Biochemist: The target is an HTH gntR-type domain-containing protein from Erythrobacteraceae, possibly just one domain of it: MVDRKTLRQVSEELKTRIAQGLYAPGQRLLEKDLVEEYGVSRGRMREVLRNLVGEGLLEFEEQRGVRIRRLDRKDATDLGRLREMIEGLAARLAAERMPDAELERQLVTLGEQMDQTAAASDAETYGHLNREFHDLIVRAADNALLATTLDRLRVPLFRLQFVEGLRRETLEERNGDHQAITRAILSGDGDAAEAAMRCHVRGGNARLAALADRLFL

The starting nanobody, numbered sequentially along its chain, is: QVQLVESGGGLVQAGGSLRLSCTASGRTSSIYRMAWFRQAPGKERDRVSAISWGGGNTWYHDSVKGRFTISRDNAKNTVYLQMNSLKPEDTAVYYCAARAFTAGVSGGTTIYWGQGTQVTVSS

Predicted complex (target, then binder):
């Protein structure tokens, strides 16, 4: 089915595959192979690839291809520090919406799913729920600039976060962090919600920094 | 285990005021929200107002906005509902509710109810 998908749909599909580790760090992808795989015009695929290069997920290569961008350790550290502050603000803003019955229901439901998944040691499912958890908080913050800024900070880190997320031994610690964030948001305490999210992101940054050298430049 | 004790209900003429109180005891550190509900005869129980326990932020049903004020005293584990400009339509049994975290690994929550206090607004 050629030319039926929007640029947004193709971009999101490609981002998802990269985040899921379908492509090795630094792997070269040819434009014509991507055109065939996604079933879109060459012009549309080039625009998608150009956007993802601009977001820092890909690099242009010779011979009409792209490469999965690797971060050096300093870049990952710098992005993580900015992300910590922005995610902290999102949690604060979400807490300031309380009491809010619909947001409470969503947070409680997701928290119960995350608790069950962590108890089952299902790291892959937990990774999906973790993304939903952070996305919910960002949406609840109701700040379009915050959401846009955070995407630019998170997209380059997706690959590293996927690899780190497969580690089962950290599930209980990570879920304890999510429980603390949820409790602070539900109580409406913006200072506590910000502090809890920052602590969580800081711990995650330290775990990313401990990943093998081959994942970095 | 959280226990809720309400007070302050009664009979009042339209246009009058009442102040309800609800004091929580027991495992109060787990409470994250307090609320007032009301139930008129033959009707379902409706949420009137709520306050977040940590932040003190408030919510009001449209039918009471501008007339009712919820407030809290965390040191006394007490929530108040100041009801001004009362109308016959406000006649109901008013219930205090506390939403709290359950113990354990799960992120579960539960709700505790008071026994209710009658508010009657005569024309």
């Amino acid at each position: 089915m050629v030319d039926r998908k929007t640029l947004r749909q193709v971009s999101e599909e490609l981002k998802t595959r990269i985040a899921q580790g379908l492509y090795a760090p630094g792997q070269r992808l040819l434009e014509k192979d991507l055109v065939e795989e996604y079933g879109v015009s060459r012009g549309r695929m080039r625009e998608v690839l150009r956007n993802l290069v601009g977001e820092g997920l890909l690099e242009f290569e010779e011979q009409r291809g792209v490469r999965i961008r690797r971060l050096d350790r300093k870049d990952a550290t710098d992005l993580g520090r900015l992300r910590e502050m922005i995610e902290g603000l999102a949690a604060r803003l979400a807490a300031e919406r309380m009491p809010d019955a619909e947001l409470e229901r969503q947070l409680v439901t997701l928290g119960e799913q995350m608790d069950q998944t962590a108890a089952a040691s299902d790291a892959e499912t937990y990774g999906h729920l973790n993304r939903e958890f952070h996305d919910l908080i960002v949406r609840a913050a109701d700040n379009a600039l915050l959401a846009t800024t955070l995407d630019r900070l998170r997209v380059p880190l997706f690959r590293l976060q996927f690899v780190e997320g497969l580690r089962r031994e950290t599930l209980e610690e990570r879920n304890g962090d999510h429980q603390a964030i949820t409790r602070a948001i539900l109580s409406g305490d913006g200072d506590a919600a910000e502090a809890a999210m920052r602590c969580h992101v800081r711990g995650g940054n330290a775990r990313l920094a401990a990943l093998a050298d081959r994942l970095f430049l | 285990q959280v226990q809720l004790v309400e007070s302050g209900g009664g009979l009042v003429q339209a246009g009058g005021s009442l102040r309800l109180s609800c004091t929580a005891s027991g495992r109060t550190s787990s409470i994250y929200r307090m609320a007032w509900f009301r139930q008129a005869p033959g009707k379902e129980r409706d949420r009137v107002s709520a306050i977040s326990w940590g932040g003190g932020n408030t919510w009001y049903h449209d039918s009471v906005k501008g007339r009712f004020t919820i407030s809290r005293d965390n040191a006394k584990n007490t929530v108040y509902l100041q009801m001004n400009s009362l109308k016959p339509e406000d006649t109901a049994v008013y219930y205090c509710a506390a939403r709290a975290f359950t113990a354990g690994v799960s992120g579960g929550t539960t709700i505790y109810w008071g026994q209710g206090t009658q508010v009657t607004v005569s024309s």

Structural biologist: Every structure and outcome here comes from computational prediction of the interface, not from measurement.

Biochemist: The nanobody's Tyr32, in CDR1, hydrogen-bonds to target Glu104 and lies against it, Leu186 and Ser187. Would you keep the p.Tyr32Leu variant or drop it?

Structural biologist: Drop it; predicted binding suffers badly, and no reliable binding mode emerges. Leucine has neither the hydroxyl nor the broad ring, and both may matter on this partly polar patch.

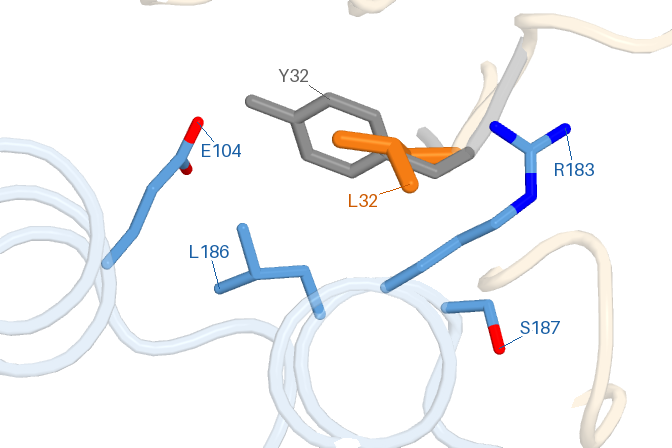
The p.Tyr32Leu substitution near target Glu104, Arg183, Leu186 and Ser187, with the old side chain gray, the new one orange and target residues blue. Each close-up shows one of several predicted models, with close polar atoms joined by dashes; the discussion ignores those that don't recur across predictions.

Biochemist: Phe101, in CDR3, rests on target Arg183 and Leu186. Would switching to p.Phe101Lys improve our hit?

Structural biologist: No, it's a major predicted setback, with no trustworthy placement. Lysine probably fails by removing the ring and bringing positive charge beside an arginine.

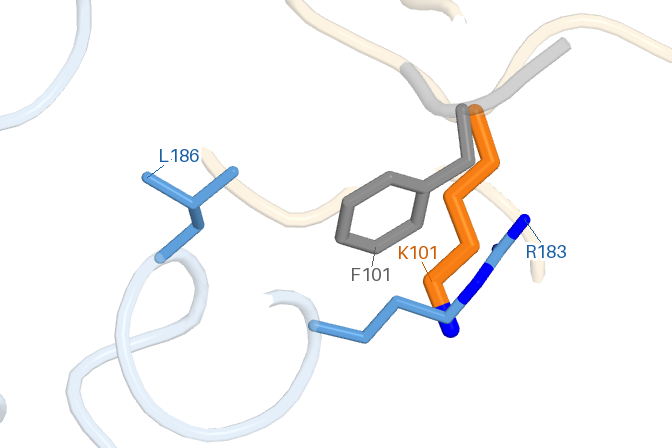
The p.Phe101Lys variant overlaid on the earlier pose, beside target Arg183 and Leu186.

Biochemist: For that same ring, what is the forecast for p.Phe101Leu?

Structural biologist: Decline, and a steep one. The modelled complex is again uncertain. Hydrophobicity alone seems insufficient; a flat aromatic face may fit better against the target's arginine and leucine.

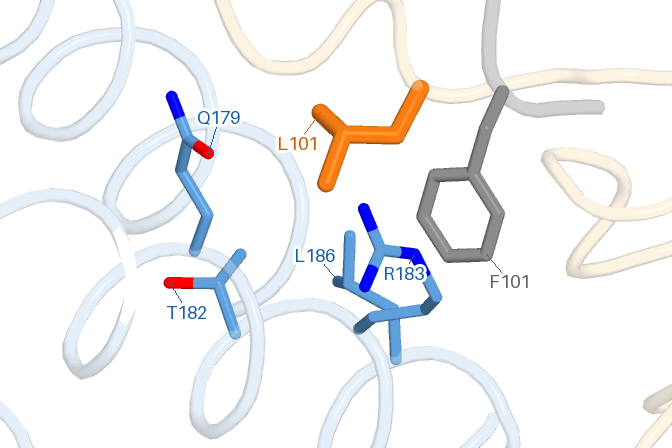
The p.Phe101Leu substitution near target Gln179, Thr182, Arg183 and Leu186.

Biochemist: Gly107, in CDR3, makes a backbone hydrogen bond to target Asp115. Weaker or stronger with p.Gly107Ile?

Structural biologist: Stronger, by prediction, so this becomes the working design. Ile107 keeps that bond and nestles against target Val108, Gln179, Thr182 and Arg183, probably filling space that glycine leaves empty. The nanobody's Gly55 also gains a backbone bond with target Gly188.

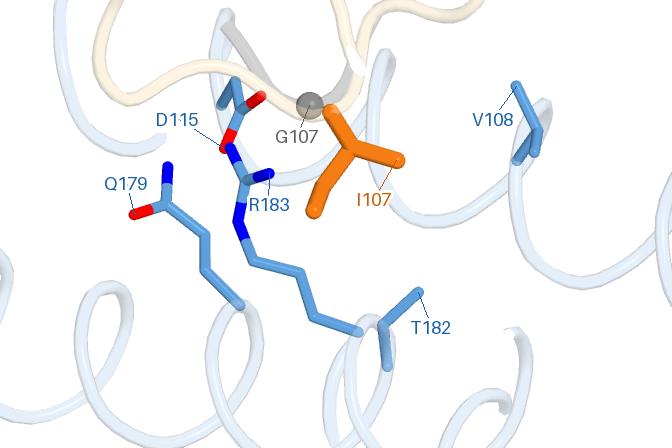
The p.Gly107Ile substitution among target Val108, Asp115, Gln179, Thr182 and Arg183.

Biochemist: Next, p.Phe101Gln with p.Thr109Leu replaces the ring on target Arg183 and Leu186, and a CDR3 threonine that grazes target Val108. Keep or drop?

Structural biologist: Drop it; computed binding falls sharply, leaving no dependable pose. I suspect the lost ring, though the pair can't be separated.

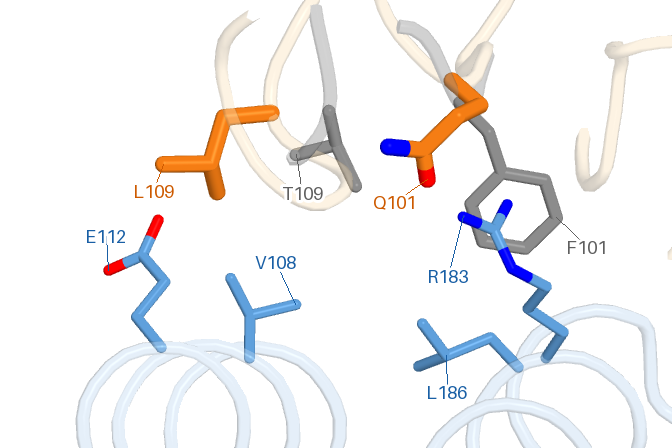
The p.Phe101Gln and p.Thr109Leu variant overlaid on the earlier pose, near target Val108, Glu112, Arg183 and Leu186.

Biochemist: Ser52, in CDR2, sits against target Met98. Would p.Ser52Gly improve on the working design?

Structural biologist: No, a large setback is predicted, and the docking becomes unclear. Glycine may remove a small but useful contact or loosen the loop.

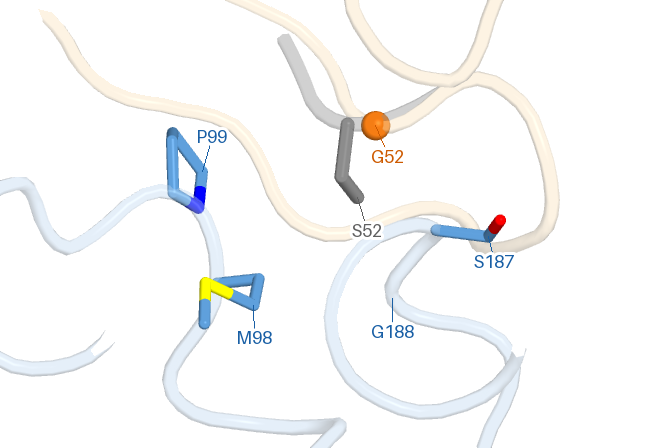
The p.Ser52Gly substitution near target Met98, Pro99, Ser187 and Gly188.

Biochemist: Now p.Ser52Thr changes that serine, while p.Val105Pro changes a CDR3 residue whose backbone bonds to target Gln179. In a word?

Structural biologist: Improvement, as modelled, and both substitutions join the working design. Thr52 touches target Met98, Pro99, Ser187 and Gly188, and Pro105 keeps the Gln179 bond. The nanobody's Asn57 gains a bond to the backbone of target Ala95, although its Arg33 and Ala50 leave Pro99 and its Gly55 loses the Gly188 bond. The added methyl may fill a gap and proline may stiffen CDR3, but neither earns the credit alone.

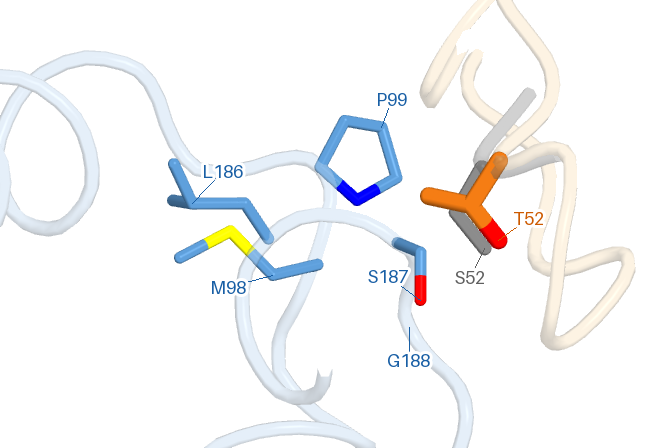
The p.Ser52Thr substitution among target Met98, Pro99, Leu186, Ser187 and Gly188.

Biochemist: Ile107 now lies on target Thr182 and Arg183, still bonded to Asp115. Weaker or stronger with p.Ile107Phe?

Structural biologist: Neither, in the prediction, so isoleucine stays. The ring also reaches target Val108, Gly111, Glu112 and Gln179, but the backbone bonds from nanobody positions 105 and 107 disappear. Gains and losses plausibly cancel.

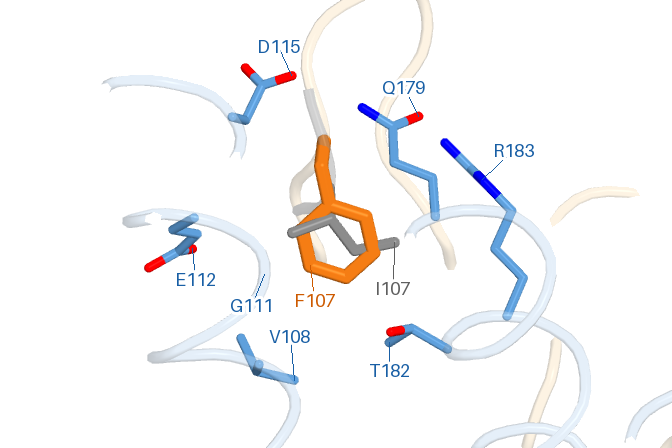
The p.Ile107Phe substitution among target Val108, Gly111, Glu112, Asp115, Gln179, Thr182 and Arg183.

Biochemist: Gly54, in CDR2, bonds backbone to backbone with target Ser187. Keep or drop p.Gly54Tyr?

Structural biologist: Drop it; predicted binding suffers. Tyrosine leans on Ser187, but the bond is lost, despite a new one from the nanobody's Ser106 backbone to target Arg183. Glycine probably allows a closer backbone approach.

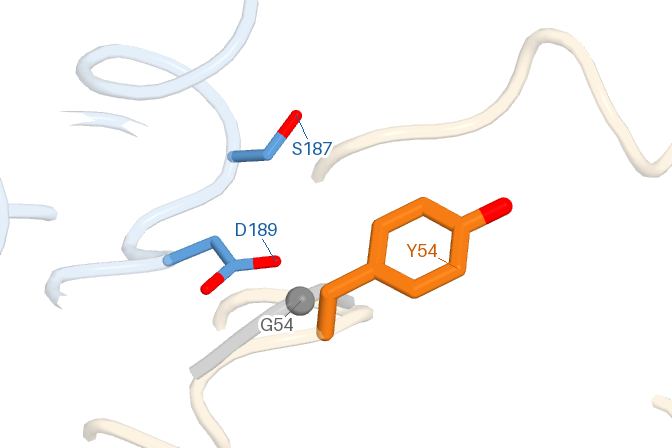
The p.Gly54Tyr substitution beside target Ser187 and Asp189.

Biochemist: Ser106, in CDR3, touches target Asp115. Would adopting p.Ser106Thr improve our hit?

Structural biologist: No, it's a lateral change in the model, so serine stays. Threonine makes the same contact, and its methyl apparently adds little.

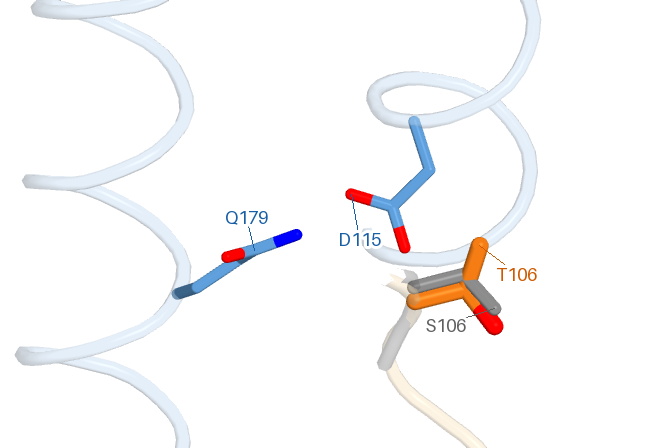
The p.Ser106Thr substitution beside target Asp115 and Gln179.

Biochemist: Asn57, in CDR2, hydrogen-bonds to the backbone of target Ala95 and Met98. A verdict on p.Asn57Asp?

Structural biologist: Decline, predicted to be severe, with no credible pose. Aspartate can't donate hydrogen bonds as the amide can, and its charge may be unwelcome near backbone carbonyls and target Glu96.

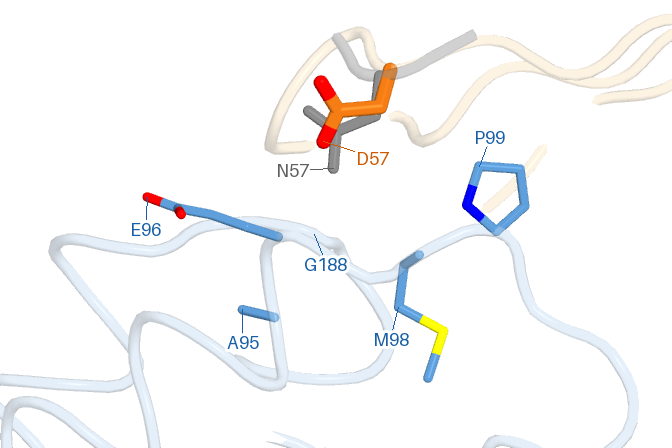
The p.Asn57Asp substitution near target Ala95, Glu96, Met98, Pro99 and Gly188.

Biochemist: Trp53, in CDR2, only brushes target Ser187, while Phe101 covers Arg183 and Leu186. Weaker or stronger with p.Trp53Tyr plus p.Phe101Gln?

Structural biologist: Much weaker, by prediction, and the nanobody can't be placed with confidence. Losing Phe101 could account for that, so the effect of Tyr53 remains unknown.

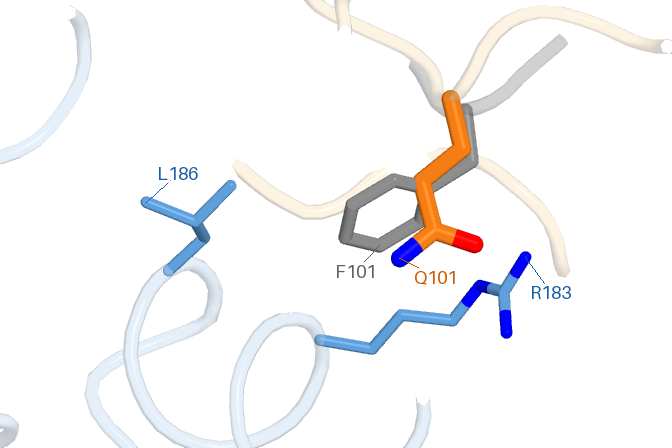
The p.Phe101Gln substitution near target Arg183 and Leu186, with the variant overlaid on the earlier pose.

Biochemist: What about p.Phe101Pro with p.Ile107Phe, changing that ring and the isoleucine on target Thr182 and Arg183? Keep or drop?

Structural biologist: Drop it; modelled binding suffers greatly. Pro101 touches target Arg183 but not Leu186. Phe107 keeps the Asp115 bond and reaches His178, while the nanobody's bonds to Ala95 and Gln179 vanish. Since p.Ile107Phe alone is neutral, proline is the likelier cause.

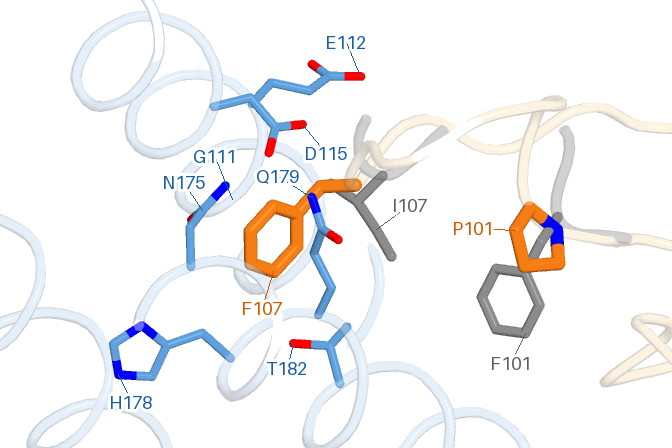
The p.Phe101Pro and p.Ile107Phe substitutions with target Gly111, Glu112, Asp115, Asn175, His178, Gln179 and Thr182.

Biochemist: Would p.Gly54Pro with p.Phe101Ala, altering the backbone partner of target Ser187 and the ring on Arg183 and Leu186, improve our hit?

Structural biologist: No, it's a heavy predicted setback, without a convincing complex. Proline restricts the backbone and lacks an amide hydrogen, while alanine removes the ring; either might be enough.

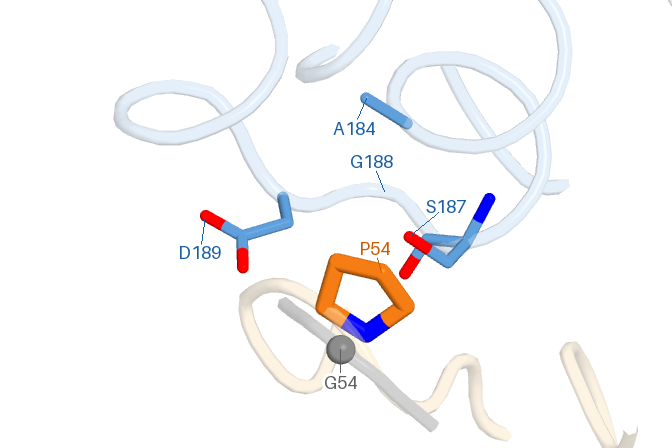
The p.Gly54Pro substitution near target Ala184, Ser187, Gly188 and Asp189, with the variant overlaid on the earlier pose.

Biochemist: Take p.Gly54Asn at that Ser187 contact, plus p.Trp59Thr, where CDR2 skims target Pro99. In one word?

Structural biologist: Decline, as computed. Asn54 touches target Ser187 and Asp189 but loses the backbone bond. Thr59 settles on target Pro99, as do the nanobody's Arg33 and Ala50, and its Arg99 forms a salt bridge with target Glu104. The lost bond may outweigh these gains, echoing Tyr54, though Thr59 could contribute.

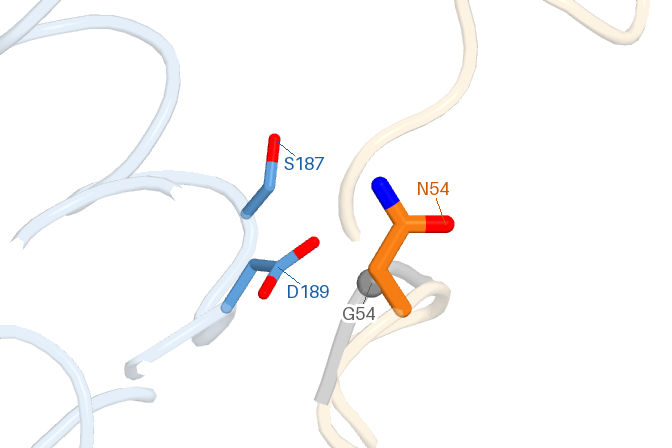
The p.Gly54Asn substitution beside target Ser187 and Asp189.

Biochemist: Thr52 contacts target Met98, Pro99, Ser187 and Gly188, and Asn57 bonds to Ala95 and Met98. Weaker or stronger with p.Thr52Ser and p.Asn57Ser?

Structural biologist: Far weaker, in the prediction. Both serines make only glancing contact, and the bonds from position 57 are gone, though Gly55 regains its bond to target Gly188. They seem too small, but their effects can't be separated.

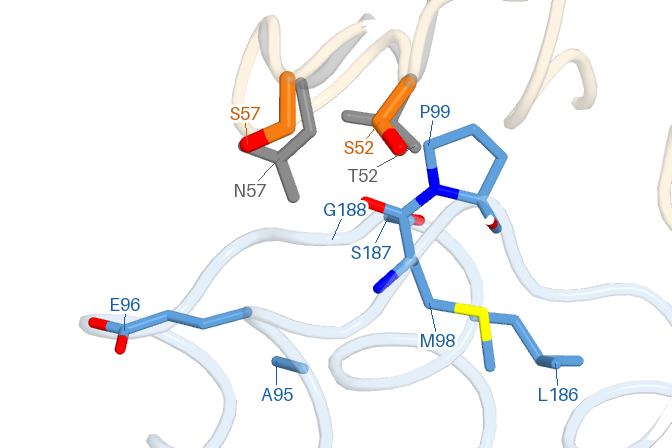
The p.Thr52Ser and p.Asn57Ser substitutions near target Ala95, Glu96, Met98, Pro99, Leu186, Ser187 and Gly188.

Biochemist: Returning to Phe101 on target Arg183 and Leu186, keep or drop p.Phe101Tyr?

Structural biologist: Drop it; predicted binding suffers, though less than with leucine or lysine. Tyrosine stays on Arg183 and hydrogen-bonds to its backbone, but loses Leu186. The hydroxyl may pull the ring away from that hydrophobic contact.

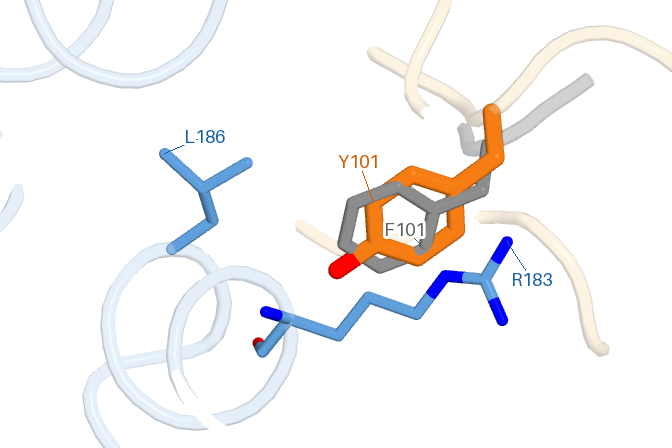
The p.Phe101Tyr substitution beside target Arg183 and Leu186.

Biochemist: Which design is best overall?

Structural biologist: The one carrying p.Ser52Thr, p.Val105Pro and p.Gly107Ile: QVQLVESGGGLVQAGGSLRLSCTASGRTSSIYRMAWFRQAPGKERDRVSAITWGGGNTWYHDSVKGRFTISRDNAKNTVYLQMNSLKPEDTAVYYCAARAFTAGPSIGTTIYWGQGTQVTVSS

It is predicted to bind far better than the start, with moderate confidence in its interface.

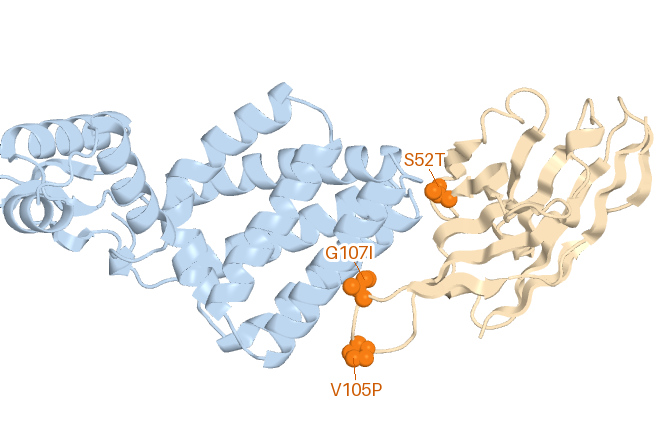
The final complex, with the target pale blue, the nanobody pale orange and side chains that differ from the start as orange spheres.

Biochemist: What does this target want from a binder?

Structural biologist: The predictions favor phenylalanine at nanobody position 101 against target Arg183 and Leu186, and tyrosine at 32 bonding to target Glu104. Arg33 forms a salt bridge there too, though no variant tests it. In CDR2, they favor glycine at 54, which with Gly55 bonds to the backbone of target Ser187, and asparagine at 57 for the backbone of target Ala95 and Met98. Threonine at 52 and proline at 105 are favored as a pair. Position 107 suits a sizeable hydrophobic side chain, isoleucine or phenylalanine, against target Thr182 and Arg183, while 106 accepts serine or threonine.

They argue against replacing Phe101, even with tyrosine, and against leucine at 32, glycine at 52, bulk at 54 and negative charge at 57.